# A minibinder against a bacterial toxin, mutation by mutation

Our target was a toxin from the Rhizobium/Agrobacterium group, or possibly one domain of it. The site was mostly helical, a hydrophobic patch bordered by acidic side chains and a lysine.

Here is the target: MKRLIVSPRAARDIDGIFDYTEEQWGLDQAITYTLGLKSSLQEICEGGRRGRKIPQLTKAYLIVTYQSHYLVYRETRQAIVLIRILHQRMNIGRHL

And here is the starting minibinder, 81 residues long: MSREERLRSILEKAKALLEASGGKPFSEAQKREALRIIFEHRKAAPGSESIEKVLKKPPLAYVDAEDLKEFIERLEAALAQ

Predicted starting complex, target first:
Amino acid sequence: MKRLIVSPRAARDIDGIFDYTEEQWGLDQAITYTLGLKSSLQEICEGGRRGRKIPQLTKAYLIVTYQSHYLVYRETRQAIVLIRILHQRMNIGRHL
Amino acid sequence: MSREERLRSILEKAKALLEASGGKPFSEAQKREALRIIFEHRKAAPGSESIEKVLKKPPLAYVDAEDLKEFIERLEAALAQ
Repeated sequence: MKRLIVSPRAARDIDGIFDYTEEQWGLDQAITYTLGLKSSLQEICEGGRRGRKIPQLTKAYLIVTYQSHYLVYRETRQAIVLIRILHQRMNIGRHL
Repeated sequence: MSREERLRSILEKAKALLEASGGKPFSEAQKREALRIIFEHRKAAPGSESIEKVLKKPPLAYVDAEDLKEFIERLEAALAQ
């Protein structure tokens, strides 16, 4: 099981998603959505799910989809490094 | 309601939840309520608690009773200054 490292930018993405979801749908929905993100990340760390490569990027980033967002991460021998969480409507190349 | 009144209300909710647990591990509903209390505090006092701290907790669990005790201690200290 690999460690989870959350980059500073990904941490801000999490905060923004929480705040937006709370504003639109209320605190209960924001909590539920955020905990689903935790579960998806745990699955990746446990090796139960592996993302796909981003074809247009030279970096070895992987993507997993969770509901309305892409979880963008890279993998080392010991860790999963969460780089960004981007809404599916965003152009991935412009925001990485 | 003043910022202090909101923070004292949050403190009372946290103490009530801890008391209701009776020293036992939190149920799933109690874990969710503990997280709700922490997030309400974040809204009332921006910059005090980070959501990613909750997400990083191994094994990516909800806020437990020990976390809530620490939260209560920190909030009491903040309200005492």

The target's patch included Ile14, Phe18, Leu27, Ile31 and Leu35, with charges supplied by Asp15, Asp19, Glu22, Asp28 and Lys38. All the structures and outcomes that follow came from computation, and none was measured. Each trial mutated the template, meaning the best binder so far.

## Phenylalanine in place of Leu35

We begin in the binder's second helix, where Leu35 rested against the target's Ile31 and Leu35. With phenylalanine there, computed binding went down. The ring reached target Phe18, Ile31 and Thr34, but the binder shifted and its Arg32 lost a hydrogen bond to the backbone of target Asp28. The ring was probably too bulky.

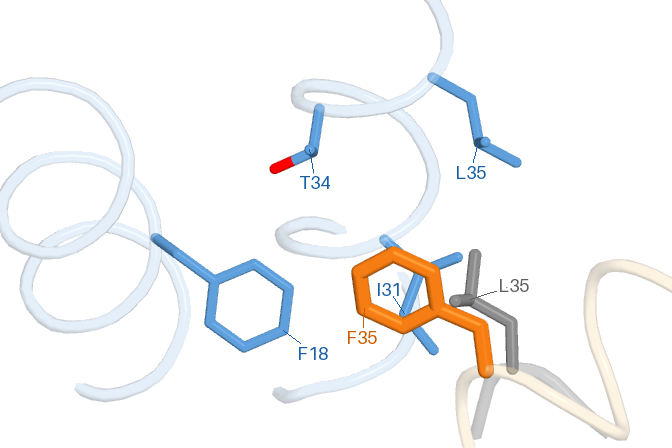
Phenylalanine (orange) in place of binder Leu35 (gray), with target Phe18, Ile31, Thr34 and Leu35 in blue. The close-ups each come from a single predicted structure, whose polar contacts are dashed; the description keeps to bonds found in a majority of the models.

## Valine in place of Ile51

Ile51, in the binder's third helix, touched target Ile14 and Phe18. Shortening it to valine was predicted to be neutral. Valine made no lasting contact, but the binder moved and its Leu60 reached Ile14, perhaps compensating.

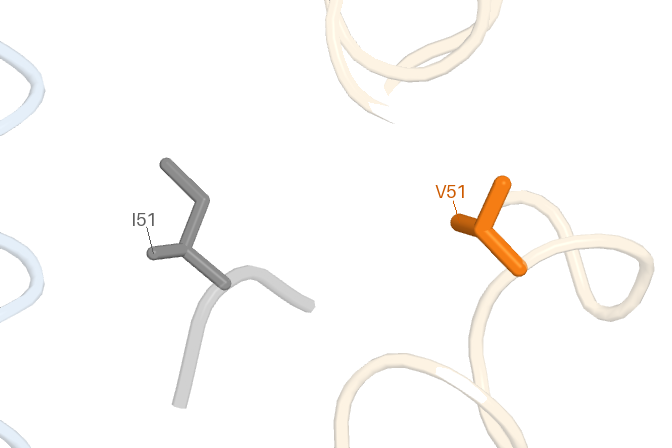
Valine in place of Ile51, with the old binder superimposed on the new pose.

## Leucine in place of Ile51

The next trial gave leucine to that same position, where isoleucine had met target Ile14 and Phe18. Computed binding held level. Again the pose moved and those contacts vanished, suggesting that they contributed little.

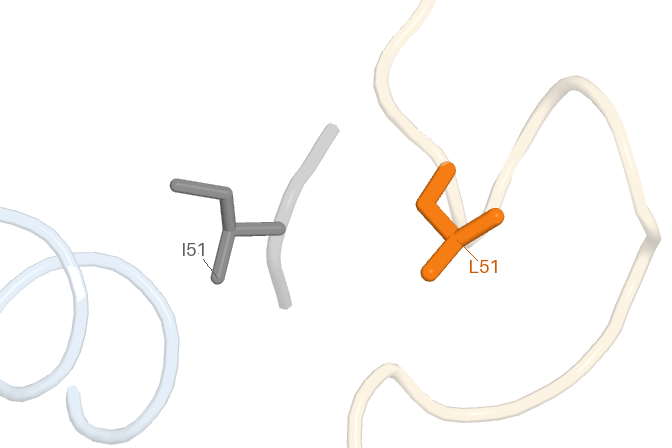
Leucine in place of Ile51, with the old binder overlaid on the new pose.

## Aspartate in place of Arg36

Back in the second helix, binder Arg36 lay across target Leu27 and Ile31 and formed a salt bridge with Asp28. The aspartate variant was far less likely to bind, by the model. It could not be placed reliably, but a short acid would presumably lose the packing and repel Asp28.

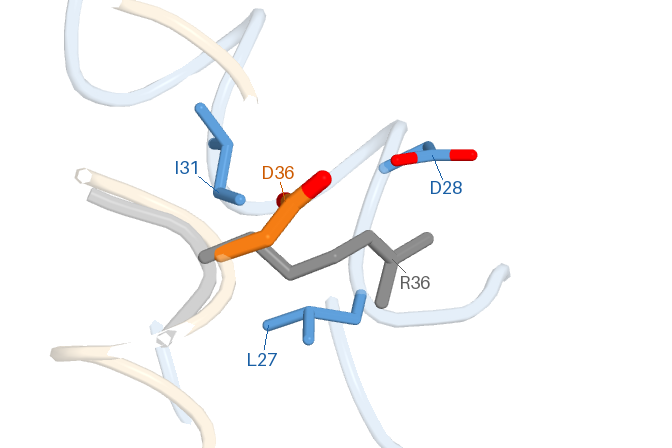
Aspartate in place of Arg36, overlaid on the earlier pose beside target Leu27, Asp28 and Ile31.

## Tryptophan in place of Arg36

What about a large aromatic ring where arginine had met target Leu27, Asp28 and Ile31? Computed binding fell sharply, and no dependable pose emerged. Both replacements removed the positive charge, so the salt bridge may have mattered, although arginine's shape could have too.

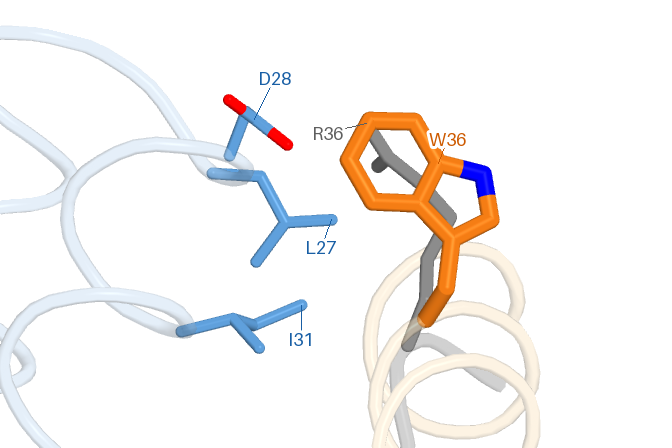
Tryptophan in place of Arg36, near target Leu27, Asp28 and Ile31.

## Serine in place of Phe39

The template was still the starting design, whose Phe39, a turn further along, contacted target Phe18, Leu27 and Ile31. With serine there, the modelled interface improved, and this variant became the template.

Serine touched only Phe18, and as the binder repositioned, its Ile51 left target Ile14 and Phe18. Lost contacts hardly explain a gain, but removing the ring may have let the binder settle more comfortably.

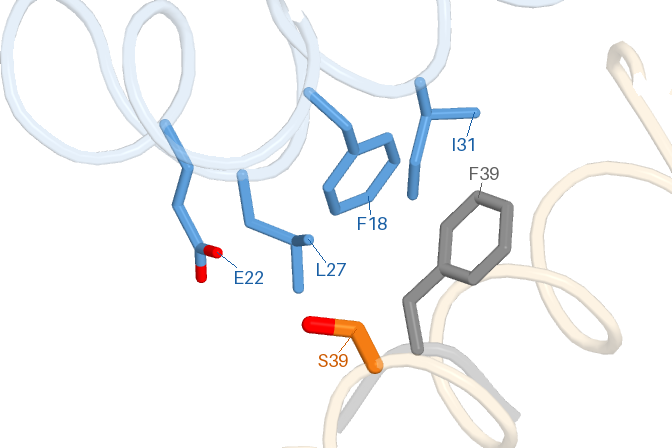
Serine in place of Phe39, with target Phe18, Glu22, Leu27 and Ile31.

## Aspartate in place of Ser48

Ser48 sat in a binder loop, without any persistent target contact. Aspartate there was predicted to be strongly beneficial, and it was carried forward.

The new residue had no regular partner either. Elsewhere, binder Ser39 gained a hydrogen bond to target Glu22, and binder Leu60 reached target Leu37. The effect may have been indirect, through the loop's conformation, though the contacts do not account for its size.

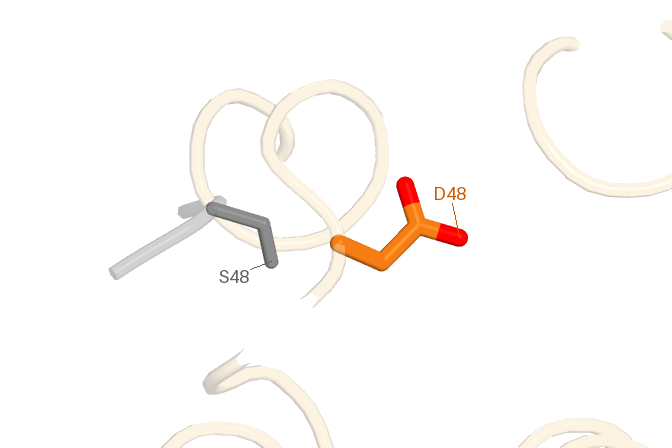
Aspartate in place of Ser48, with the old binder superimposed on the new pose.

## Serine in place of Leu35

Binder Leu35 now nestled among the target's Ile31, Thr34 and Leu35. The serine variant was predicted to bind much more weakly and was set aside. It had no trustworthy pose. Taken with the phenylalanine trial, this suggests a need for a medium-sized hydrophobic side chain.

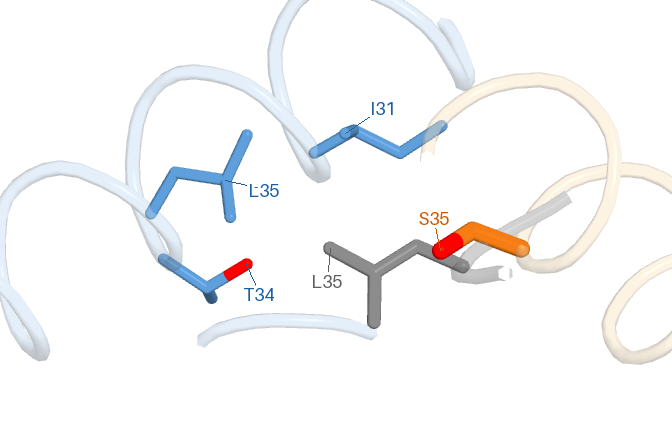
Serine in place of binder Leu35, facing target Ile31, Thr34 and Leu35.

## Glutamine in place of Lys69

Lys69, in the binder's fifth helix, had no regular partner on the target. Glutamine left computed binding essentially unchanged. It found no partner either, so the charge here probably mattered little.

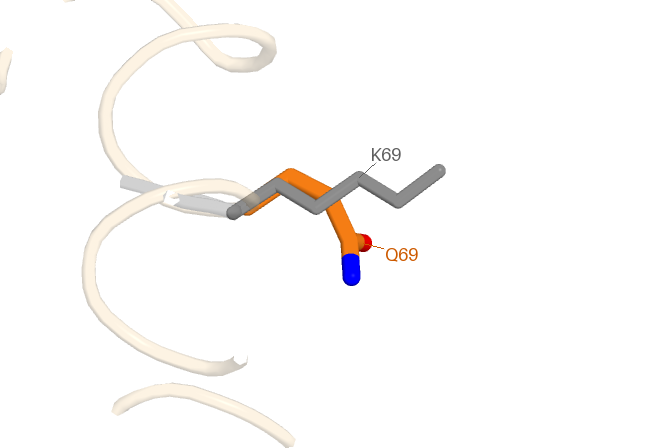
Glutamine in place of Lys69, with no target residue near enough to show.

## Valine in place of Pro59

Pro59, at the start of the binder's fourth helix, leaned on target Phe18. With valine the design was more likely to bind, by the model, and it became the template.

Valine kept that contact and added a backbone hydrogen bond to target Asp15. Remember that proline has no backbone amide hydrogen to donate, so supplying one plausibly explains the gain. Binder Val63 also reached target Leu35, while binder Ser39 lost its bond to target Glu22.

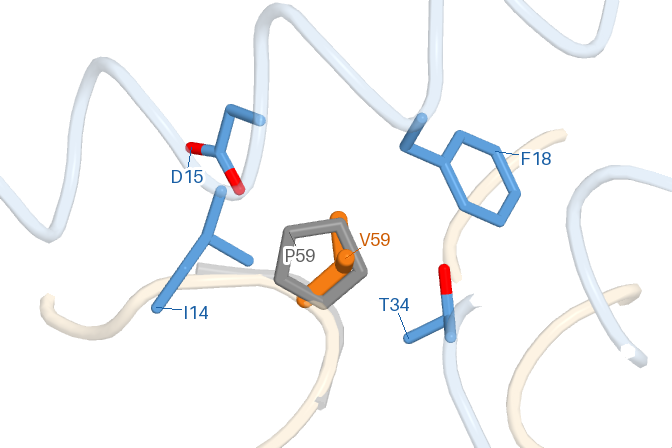
Valine in place of Pro59, among target Ile14, Asp15, Phe18 and Thr34.

## Serine in place of Val63

Binder Val63, further along the fourth helix, lay against target Leu35 and Lys38. Serine was predicted to be neutral and was not kept. Both it and the backbone of binder Leu60 formed hydrogen bonds to Lys38, perhaps offsetting the lost packing.

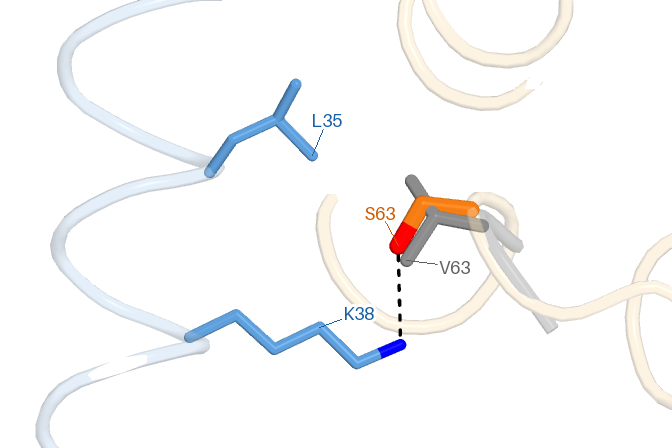
Serine in place of Val63, beside target Leu35 and Lys38.

## Lysine in place of Arg42

Arg42, in the binder's second helix, formed a salt bridge with target Asp19. Lysine made no appreciable difference to computed binding. The bridge survived, so either positive side chain apparently served.

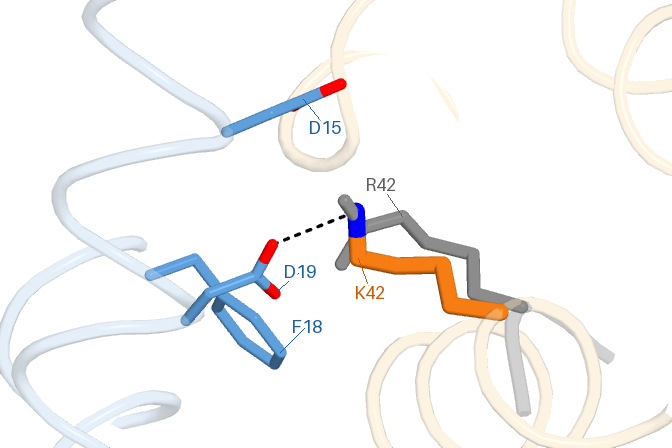
Lysine in place of Arg42, with target Asp15, Phe18 and Asp19.

## Glutamine in place of Lys43

Next door, binder Lys43 paired with target Glu22. The glutamine variant was about as likely to bind, by the model. It only grazed Glu22, which suggests that this salt bridge was dispensable.

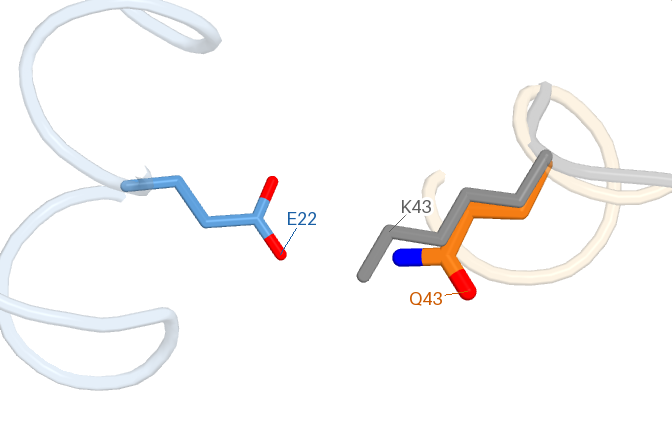
Glutamine in place of Lys43, near target Glu22.

## Glycine in place of Ala61

Ala61, in the binder's fourth helix, just brushed target Lys38. With glycine, the modelled interface deteriorated badly.

Glycine grazed target Leu35 and Lys38, while binder Lys31, Leu35 and Pro58 lost contact with target Leu35, Thr34 and Ile14, respectively. Glycine's flexibility tends to destabilize helices, so a looser fourth helix may have disturbed the wider interface.

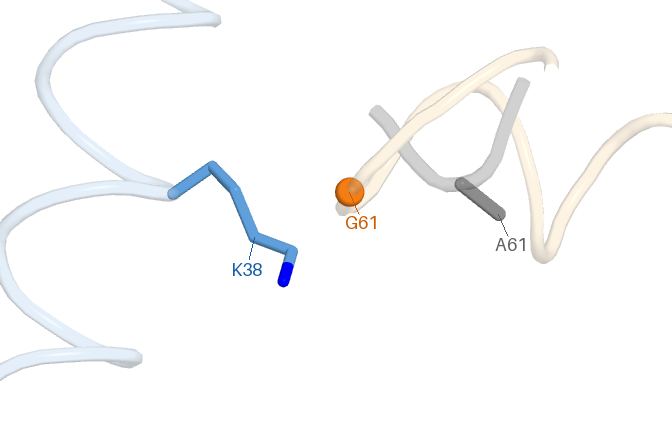
Glycine in place of Ala61, beside target Lys38.

## Alanine in place of Val63

The template kept Ala61, and the next mutation trimmed its Val63, which touched target Leu35 and Lys38. Computed binding stayed about the same. Alanine retained only the Lys38 contact. As with serine, valine's full bulk seemed unnecessary.

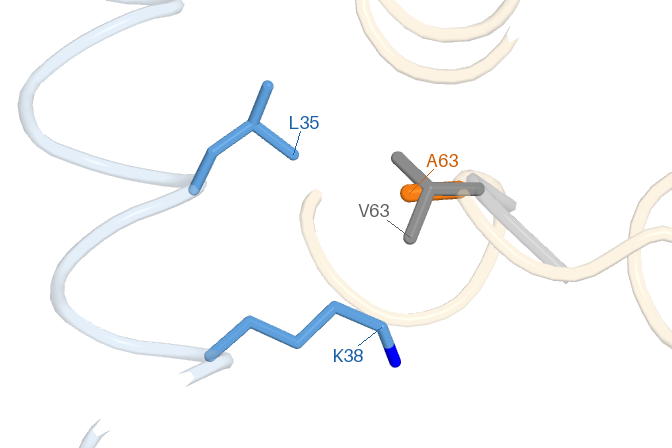
Alanine in place of Val63, with target Leu35 and Lys38.

## Phenylalanine in place of Leu68

Leu68, in the binder's fifth helix, made no sustained contact with the target. Enlarging it to phenylalanine was predicted to be neutral. The ring also stayed out of the interface, and the binder apparently accommodated it.

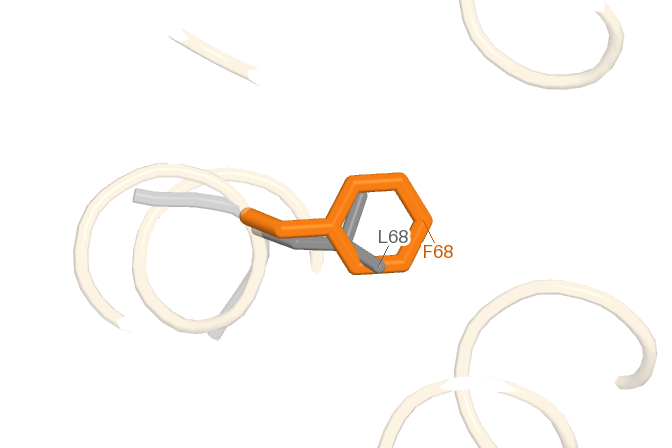
Phenylalanine in place of Leu68, with no target residue close enough to appear.

## Methionine in place of Arg42

Here a long, uncharged side chain replaced the binder arginine that paired with target Asp19. Computed binding dropped steeply, and the variant could not be positioned with confidence. Since lysine had been tolerated, the positive charge was probably what counted.

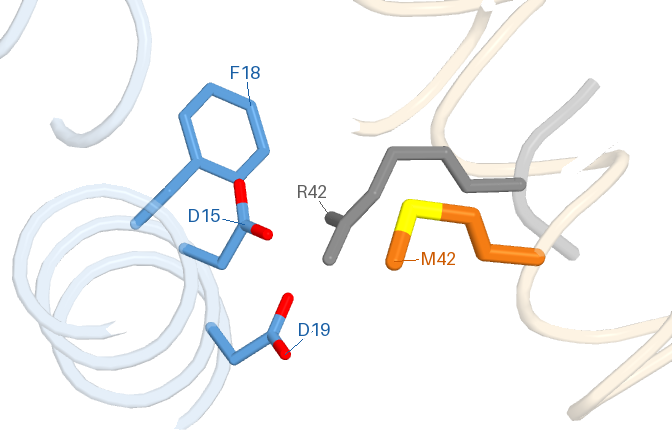
Methionine in place of Arg42, near target Asp15, Phe18 and Asp19.

## Lysine in place of Arg32

Arg32, in the binder's second helix, held target Asp28 through a salt bridge and a hydrogen bond to its backbone. It also touched target Ile31 and hydrogen-bonded to Thr32. The lysine variant was predicted to bind about as tightly. Lysine gave up the polar contacts and lay against target Ile31 and Leu35, while the backbone of binder Leu60 bonded to target Lys38, possibly compensating.

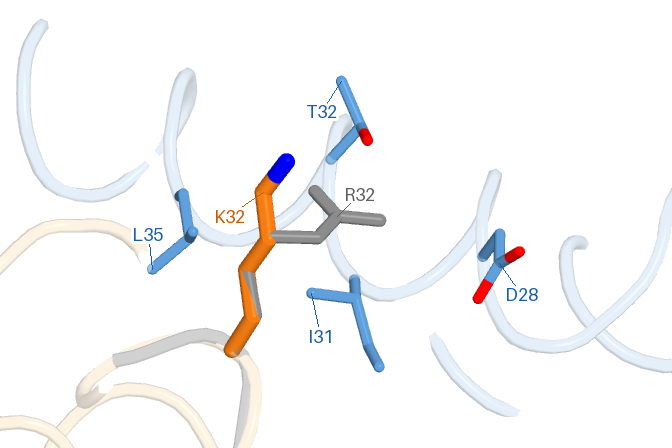
Lysine in place of Arg32, with target Asp28, Ile31, Thr32 and Leu35.

## Valine in place of Arg32

Valine removed both the length and the charge with which arginine had engaged target Asp28, Ile31 and Thr32. The modelled interface was no better or worse. Valine kept only the Ile31 contact, and binder Arg36 also reached that residue. Arginine's polar bonds here therefore seemed optional.

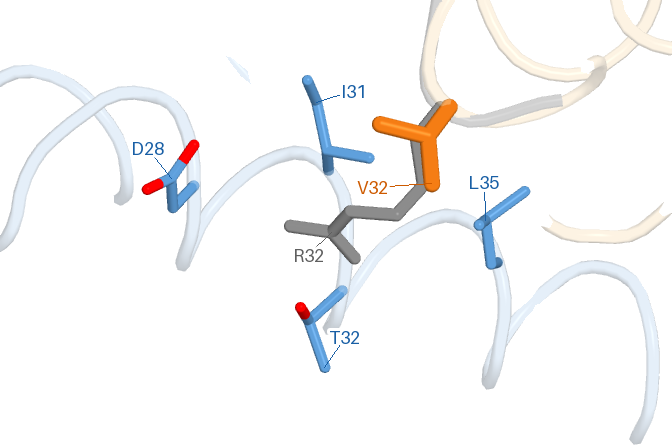
Valine in place of Arg32, beside target Asp28, Ile31, Thr32 and Leu35.

## Serine, aspartate and valine at positions 39, 48 and 59

The best design carried serine in place of Phe39, aspartate in place of Ser48 and valine in place of Pro59. By the model, it was far more likely to bind than the start, and its interface was predicted with confidence.

Here is its sequence: MSREERLRSILEKAKALLEASGGKPFSEAQKREALRIISEHRKAAPGDESIEKVLKKPVLAYVDAEDLKEFIERLEAALAQ

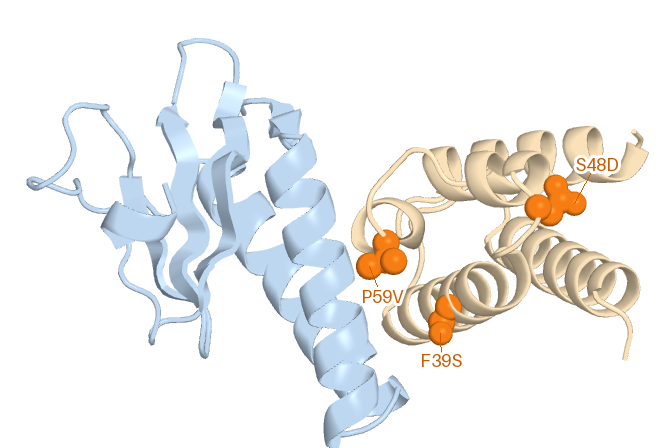
The whole final complex, with the target pale blue, the binder pale orange and the mutated side chains as orange spheres.

So what did this target want? The predictions favored hydrophobic cover from the binder's second and fourth helices. Binder Leu35 sat against target Ile31, Thr34 and Leu35, and did better than a larger ring or a small polar residue. Binder Pro58, Val59 and Leu60 covered the region around target Ile14 and Phe18, with a backbone hydrogen bond from position 59 to target Asp15. They also favored a positive charge at binder position 42, facing target Asp19, along with a small serine at 39 and aspartate in the loop at 48. Binder Asp64 paired with target Lys38, but was never varied.

Binder positions 32, 43 and 63 tolerated the changes tried, despite their contacts. What the predictions argued against was glycine at 61, an uncharged residue at 42 and, at least in the starting design, an acid or a bulky ring in place of Arg36.